# Mutating a nanobody against an HU family DNA-binding protein

The target is an HU family DNA-binding protein from Aestuariivivens.

Target sequence: MAIPFRAIYKTVKLVTGYKKRWYASGFSRGRCDIHRLTQSIGQMSTMSPADVHGVIYALIDATITELKAGKIVEIGDFGTLKIKIRSKGVESQAEVNRKIIKTSEILFTPGRPMRQMLAELDYEKH

Starting nanobody, numbered sequentially along the chain: QVQLVESGGGLVQAGGTLKLSCAASGSISDVELLAWYRQAPGKQRELVASINSDGRIKYADSVKGRFTISKDNAENTLYLRMNSLKPEDTAVYYCKAAAWEENQMWNYWGQGTQVTVSS

Computed backbone of the complex, before any changes:
């Protein structure tokens, strides 16, 4: 199975000006939703699909709670989640307060099994 | 950034042996994957053998029992020992390193070394 991609033609800024260049652009084959994921997990264990579904949503809620508390959430070999913020710059330390915070995002860092999968990916041009 | 240079290719008769080397410009002990690929004329590039960061080795079915991948971290060198060579092994052989950096998987390729197996 391979990651599908297509050729795209884009304008980019270079030292000598704007030029158009060809790039590989990945696209998705579809979605695997929570229902399909729950069925897959249920086949790997003795838990009912309903119990699996409940555990997944409990994990989501627990993760949100800990992230809101400023914690790094570590989900074993799956990886880690943390809140990353960016701010504008100010001239004095006294001016550093929450109003200079511009953005927040969730940063995911994959664990080793997922990084190994990335290293071994195959690609297919469409 | 990692630079890779393959060597050890050449012309060999069927049944013969070659050892390919891939010298890296940086440490290979930290990479997630080291691999050999090959591309025969008119064909797509294919995986021949790989070593991951856990030391797990994989071979293409067509080369199992005949080829051996290994590495020397002290010399920053990846090897492919090819025994019982067949004409269908004729290809350009490429070294690949996949390294985790800046929350991304980076792929580095060598320029390739020609292996030609005559009947």
């Amino acid at each position: 199975m391979a990651i599908p991609f297509r050729a795209i033609y884009k304008t980019v800024k270079l030292v000598t000006g704007y030029k158009k260049r060809w790039y590989a652009s990945g696209f998705s084959r579809g979605r695997c939703d929570i229902h399909r994921l729950t069925q897959s997990i249920g086949q790997m264990s003795t838990m009912s699909p309903a119990d699996v579904h409940g555990v997944i949503y409990a994990l989501i809620d627990a993760t949100i709670t800990e992230l809101k508390a400023g914690k790094i959430v570590e989900i074993g070999d799956f990886g880690t989640l943390k809140i990353k913020i960016r701010s504008k710059g100010v001239e004095s330390q006294a001016e550093v307060n929450r109003k200079i915070i511009k953005t927040s995002e969730i940063l995911f860092t994959p664990g080793r099994p997922m990084r190994q999968m990335l290293a071994e990916l195959d690609y297919e041009k469409h | 950034q990692v630079q890779l240079v393959e060597s050890g290719g050449g012309l060999v008769q069927a049944g013969g042996t070659l050892k390919l080397s891939c010298a890296a410009s940086g440490s290979i002990s930290d990479v997630e994957l080291l691999a050999w690929y090959r591309q025969a004329p008119g064909k797509q590039r294919e995986l021949v053998a790989s070593i991951n960061s856990d030391g797990r080795i994989k071979y293409a079915d067509s080369v199992k029992g005949r080829f051996t991948i290994s590495k020397d971290n002290a010399e920053n060198t990846l090897y492919l020992r090819m025994n019982s060579l067949k004409p269908e092994d004729t290809a350009v052989y490429y070294c690949k390193a996949a390294a985790w950096e800046e929350n991304q998987m980076w792929n580095y390729w060598g320029q390739g070394t020609q292996v030609t197996v005559s009947s």

All structures and binding effects described here are computed predictions, not measurements.

## Step 1: Binder position 96

Lys96, in CDR3, hydrogen-bonds to the backbone of target Ala119. Does glutamate in place of Lys96 strengthen binding?

Prediction: No, binding gets far weaker, and the starting design remains the running best. The variant cannot be placed reliably on the target, so its contacts are unknown. Losing a hydrogen-bond donor and reversing the charge may both contribute.

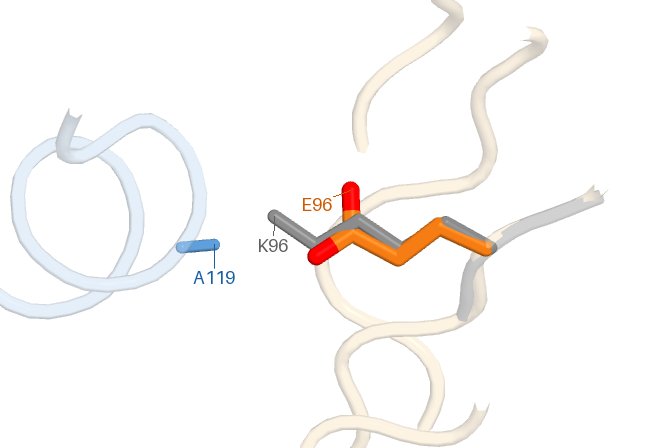
Glutamate (orange) in place of binder Lys96 (gray), overlaid on the earlier pose near target Ala119 (blue). Each close-up shows one of several predicted models, with close polar atoms joined by dashes; some don't hold up in repeat predictions, and the text doesn't count them.

## Step 2: Binder position 57

Ile57, in CDR2, makes no lasting contact with the target. What does threonine in its place do to affinity?

Prediction: Leaves it about the same, so Ile57 stays. Threonine does not engage the target either, which probably explains the indifference.

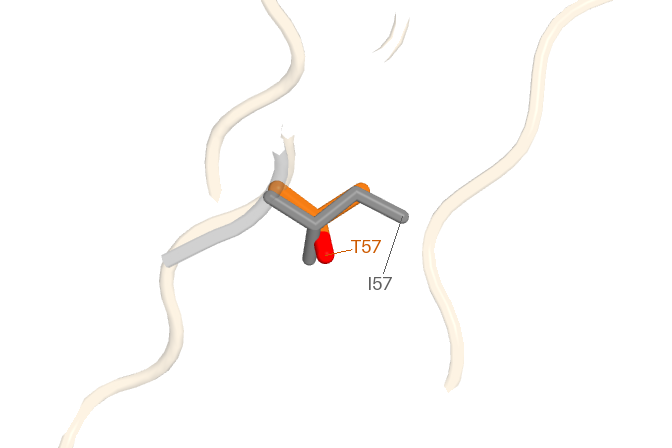
Threonine in place of binder Ile57, with no target residue near enough to show.

## Step 3: Binder position 100

Trp100, in CDR3, rests against target Pro110, Arg115 and Leu118. What does histidine in place of Trp100 do to the strength of the complex?

Prediction: Weakens it, and tryptophan is kept. Histidine reaches only target Arg115. Its smaller, more polar ring seems unable to cover the neighboring hydrophobic surface.

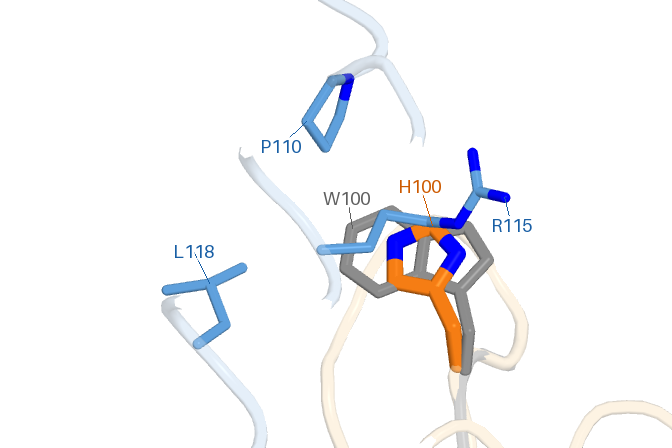
Histidine in place of binder Trp100, with target Pro110, Arg115 and Leu118.

## Step 4: Binder position 52

Asn52, in CDR2, only grazes target Gln116 and Glu120. Does valine in its place improve binding?

Prediction: No, it is roughly neutral and is not adopted. Valine brushes target Glu120, and binder Asp54 loses its salt bridge to target Arg112, suggesting that this bridge adds little here.

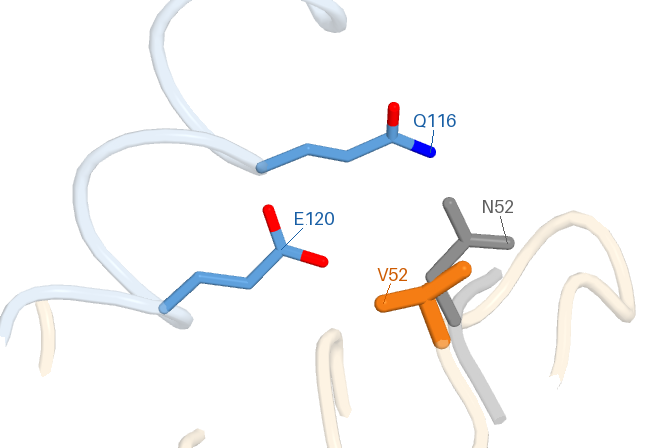
Valine in place of binder Asn52, with target Gln116 and Glu120.

## Step 5: Binder position 53

Ser53, in CDR2, hydrogen-bonds to target Gln116. Does glycine in place of Ser53 strengthen binding?

Prediction: No, binding stays about the same, and serine remains. Glycine gives up the bond and just skims target Arg112 and Gln116. The bond may be worth little more than one to water.

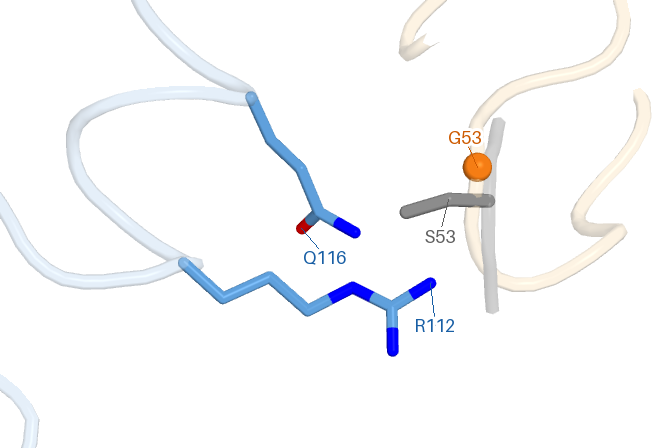
Glycine in place of binder Ser53, with target Arg112 and Gln116.

## Step 6: Binder position 96

Lys96 still donates its hydrogen bond to the backbone of target Ala119. What does valine in its place do to affinity?

Prediction: Reduces it, so lysine stays. Valine makes no consistent target contact. Like glutamate, it lacks lysine's reach and donor group, a plausible reason for both results.

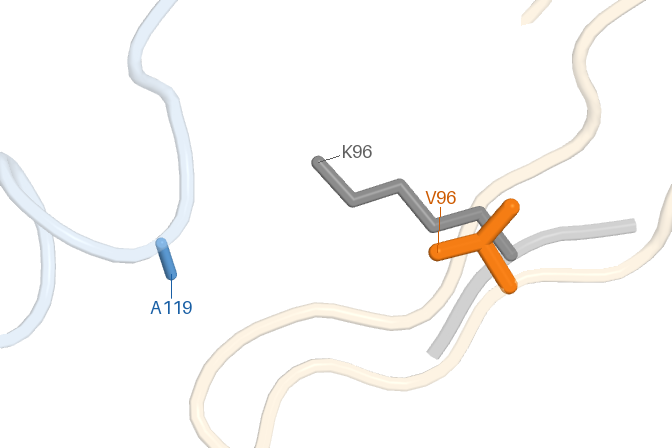
Valine in place of binder Lys96, with target Ala119.

## Step 7: Binder position 107

Asn107, in CDR3, makes only glancing contact with target Tyr123. What does tyrosine in place of Asn107 do to the strength of the complex?

Prediction: Strengthens it, and this variant becomes the running best. The new tyrosine lies against target Tyr123 and hydrogen-bonds both to that residue and to the backbone of target Leu118. Its ring appears to span a gap that asparagine leaves open, bringing the hydroxyl within reach of polar partners.

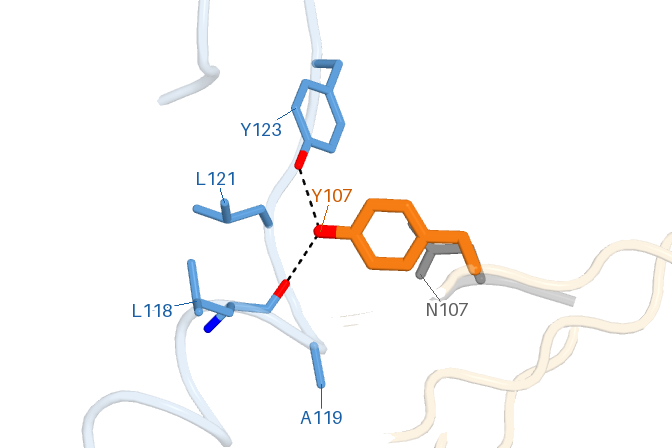
Tyrosine in place of binder Asn107, with target Leu118, Ala119, Leu121 and Tyr123.

## Step 8: Binder position 33

Leu33, in CDR1, sits against target Ala119 and Glu120. Does proline in its place improve binding?

Prediction: No, it makes binding worse and is dropped. Proline has no stable target contact. Binder Asn52 gains a hydrogen bond to target Glu120, but binder Glu32 loses its salt bridge to target Arg115. Besides removing leucine's packing, the rigid proline may reshape the loop.

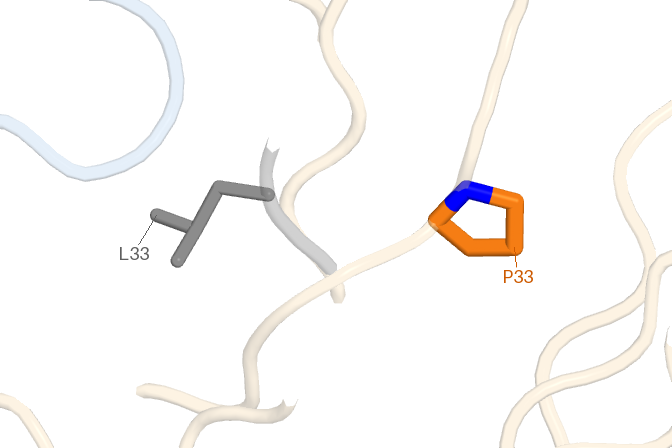
Proline in place of binder Leu33, with the old binder overlaid on the new pose and no target residue near enough to show.

## Step 9: Binder position 107

Tyr107 leans on target Tyr123 and hydrogen-bonds to it and to the target's Leu118 backbone. Does tryptophan in place of Tyr107 strengthen binding?

Prediction: No, binding gets weaker, so tyrosine stays. Tryptophan still packs against target Tyr123 but forms neither hydrogen bond. This suggests that the hydroxyl supplies something aromatic bulk cannot replace.

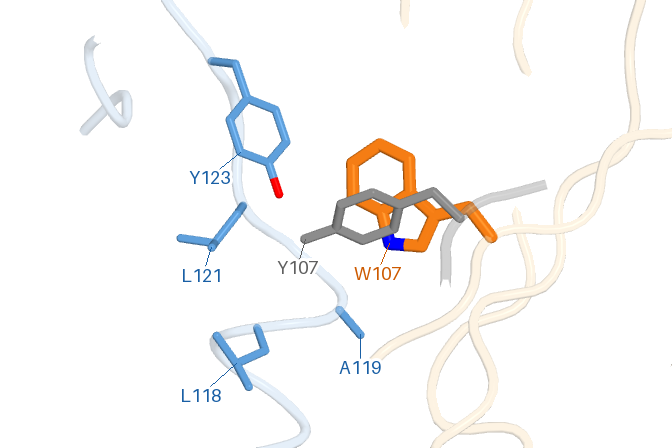
Tryptophan in place of binder Tyr107, with target Leu118, Ala119, Leu121 and Tyr123.

## Step 10: Binder position 105

Met105, in CDR3, nestles against Arg115, Leu118 and Ala119 on the target's helix. What does valine in its place do to affinity?

Prediction: Reduces it, and methionine is retained. Valine still meets target Leu118 and Ala119 but misses Arg115. The short, branched side chain probably cannot follow the helix surface as flexible methionine does.

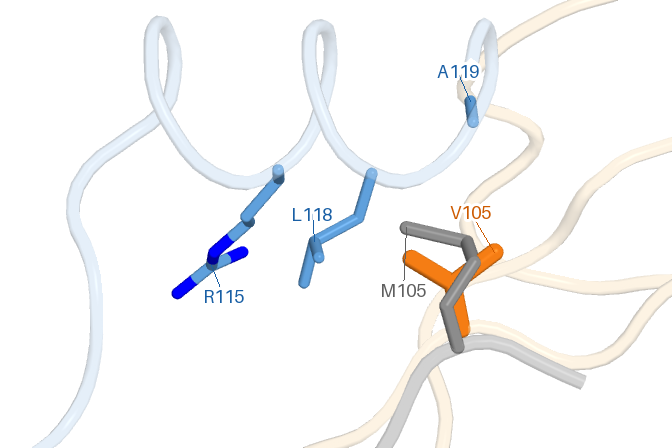
Valine in place of binder Met105, with target Arg115, Leu118 and Ala119.

## Step 11: Binder position 32

In the running best, Glu32 of CDR1 forms salt bridges with target Arg112 and Arg115. What does tyrosine in place of Glu32 do to the strength of the complex?

Prediction: Strengthens it, and Tyr32 joins Tyr107 in the running best. Tyr32 packs against target Arg115 and Gln116, hydrogen-bonding to the arginine through its side chain and to the glutamine through its backbone. Target Gln116 also gains packing from binder Asn52 and a bond from the backbone of binder Ser53, while losing its bond to binder Asp54. Binder Lys96 lets go of target Ala119.

Exposed salt bridges often yield little because their charges are already well solvated. A ring covering these long target side chains, together with the nearby rearrangement, plausibly offers more.

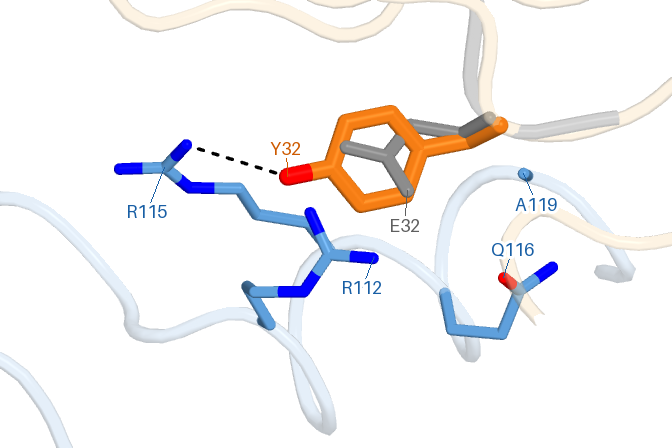
Tyrosine in place of binder Glu32, with target Arg112, Arg115, Gln116 and Ala119.

## Step 12: Binder position 32

Tyr32 now engages target Arg115 and Gln116 through packing and hydrogen bonds. Does glycine in its place improve binding?

Prediction: No, it makes binding far worse, and tyrosine stays. Only the backbone hydrogen bond to target Gln116 survives. The missing side chain is the likely cause, perhaps compounded by a floppier loop.

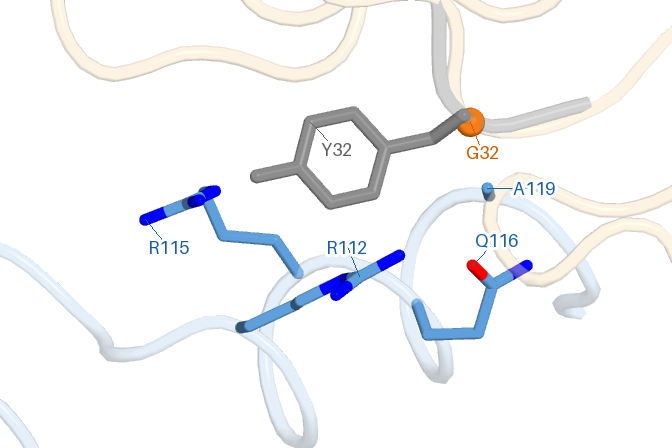
Glycine in place of binder Tyr32, with target Arg112, Arg115, Gln116 and Ala119.

## Step 13: Binder position 98

Ala98, in CDR3, lies against target Ala119. Does tyrosine in place of Ala98 strengthen binding?

Prediction: No, binding gets much weaker, so alanine is kept. Tyrosine still touches target Ala119, but binder Tyr107 loses its bond to the target's Leu118 backbone and its packing with target Tyr123. Binder Ser53 also loses its backbone bond to target Gln116. The large ring probably acts as a wedge in a close-fitting spot.

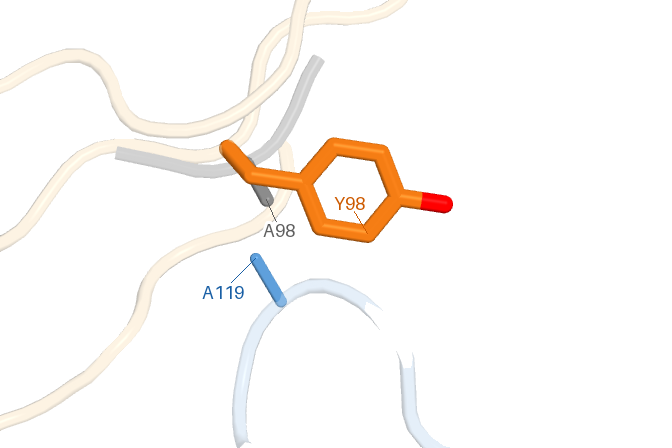
Tyrosine in place of binder Ala98, with target Ala119.

## Step 14: Binder position 53

Ser53 now hydrogen-bonds to target Arg112 and Gln116 through its hydroxyl, and to Gln116 through its backbone. What does alanine in its place do to affinity?

Prediction: Leaves it essentially alone, and the running best is unchanged. Alanine keeps just the backbone bond. As in the glycine step at this position, the hydroxyl appears dispensable.

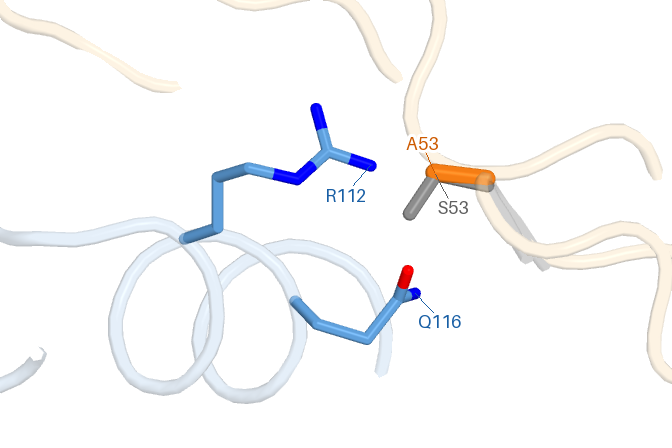
Alanine in place of binder Ser53, with target Arg112 and Gln116.

## Step 15: Binder position 32

Tyr32 covers target Arg115 and Gln116 and hydrogen-bonds to each. What does arginine in place of Tyr32 do to the strength of the complex?

Prediction: Weakens it greatly, and the mutation is discarded. The backbone bond to target Gln116 persists, although the one from binder Ser53 disappears. The new positive charge sits close to target Arg112 and Arg115, so repulsion likely adds to the loss of the ring.

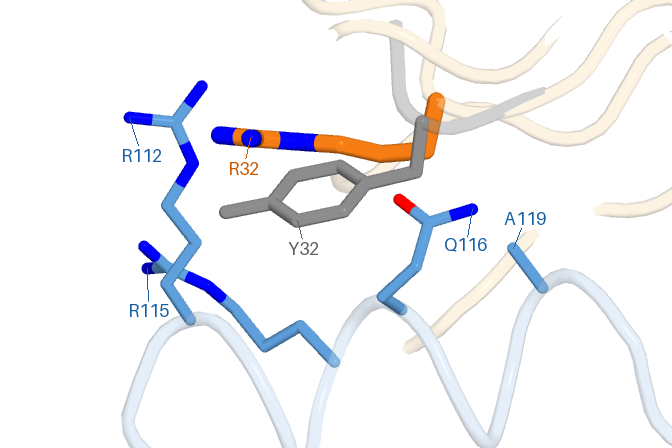
Arginine in place of binder Tyr32, with target Arg112, Arg115, Gln116 and Ala119.

## Step 16: Binder position 32

The Tyr32 ring rests on target Arg115 and Gln116, with its hydroxyl bonded to the arginine. Does leucine in its place improve binding?

Prediction: No, it makes binding worse, so tyrosine remains. Leucine keeps the packing with target Arg115 and the backbone bond to Gln116, but neither bonds to the former nor covers the latter. Binder Ser53 again loses its backbone bond. Hydrophobic bulk seems to replace only part of what tyrosine does.

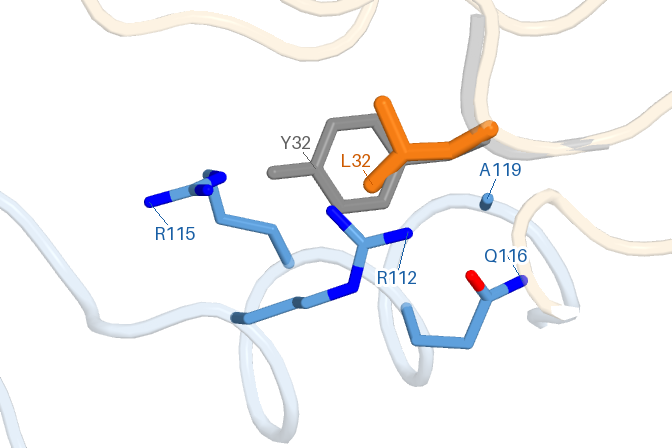
Leucine in place of binder Tyr32, with target Arg112, Arg115, Gln116 and Ala119.

## Step 17: Binder position 32

Tyr32 still packs and hydrogen-bonds with target Arg115 and Gln116. Does threonine in place of Tyr32 strengthen binding?

Prediction: No, binding gets weaker, and tyrosine is kept. Threonine settles against target Gln116 and Ala119. Binder Lys96 regains its bond to the target's Ala119 backbone, while binder Ser53 loses its backbone bond to target Gln116. Threonine has a hydroxyl but is probably too short to carry it to target Arg115.

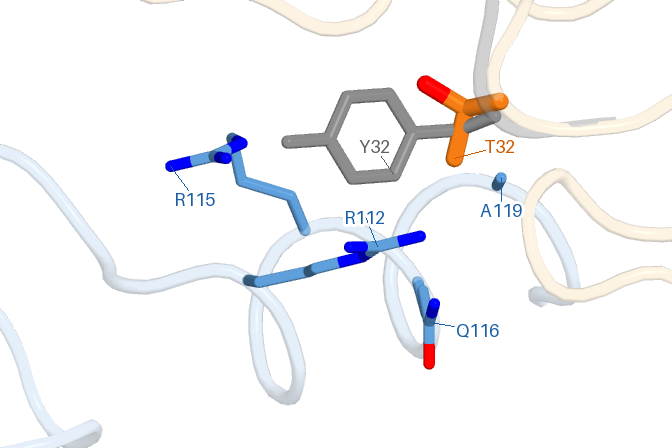
Threonine in place of binder Tyr32, with target Arg112, Arg115, Gln116 and Ala119.

## What this target wants from a binder

The best design overall has tyrosine in place of both Glu32 and Asn107. It is predicted to bind far better than the starting nanobody, with moderate confidence in the modelled interface.

Final sequence: QVQLVESGGGLVQAGGTLKLSCAASGSISDVYLLAWYRQAPGKQRELVASINSDGRIKYADSVKGRFTISKDNAENTLYLRMNSLKPEDTAVYYCKAAAWEENQMWYYWGQGTQVTVSS

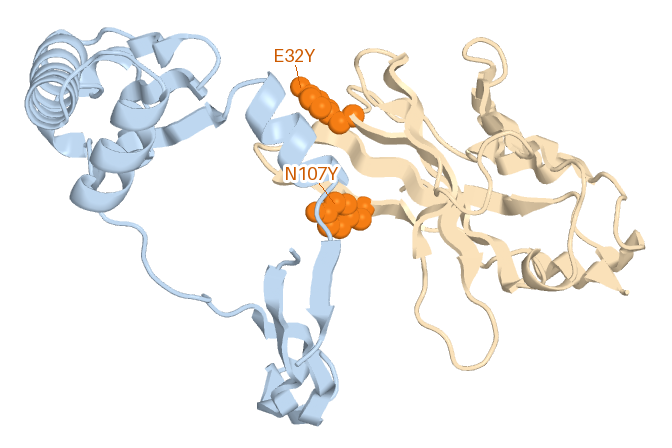
The final complex, with the target pale blue, the binder pale orange, and binder Tyr32 and Tyr107 as orange spheres.

The predictions favor a binder that covers the target's helix from Arg112 to Glu120 and reaches nearby Pro110 and Tyr123. At binder positions 32 and 107 they prefer tyrosine, which combines ring packing with a hydrogen-bonding tip. They also favor a broad aromatic at 100, a long hydrophobic side chain at 105, leucine at 33 and a small residue at 98. Lysine fares best of the residues tried at 96, although its hydrogen bond is absent from the final model.

The mutations tried at binder positions 52, 53 and 57 make little predicted difference. Binder Asp54 pairs with target Arg112, and binder Asn103 bonds to the backbone of target Phe108, but neither is tested directly.

In the binder, the predictions argue against positive charge or glycine at 32, negative charge at 96, bulk at 98, proline at 33, and shorter side chains at 100 and 105.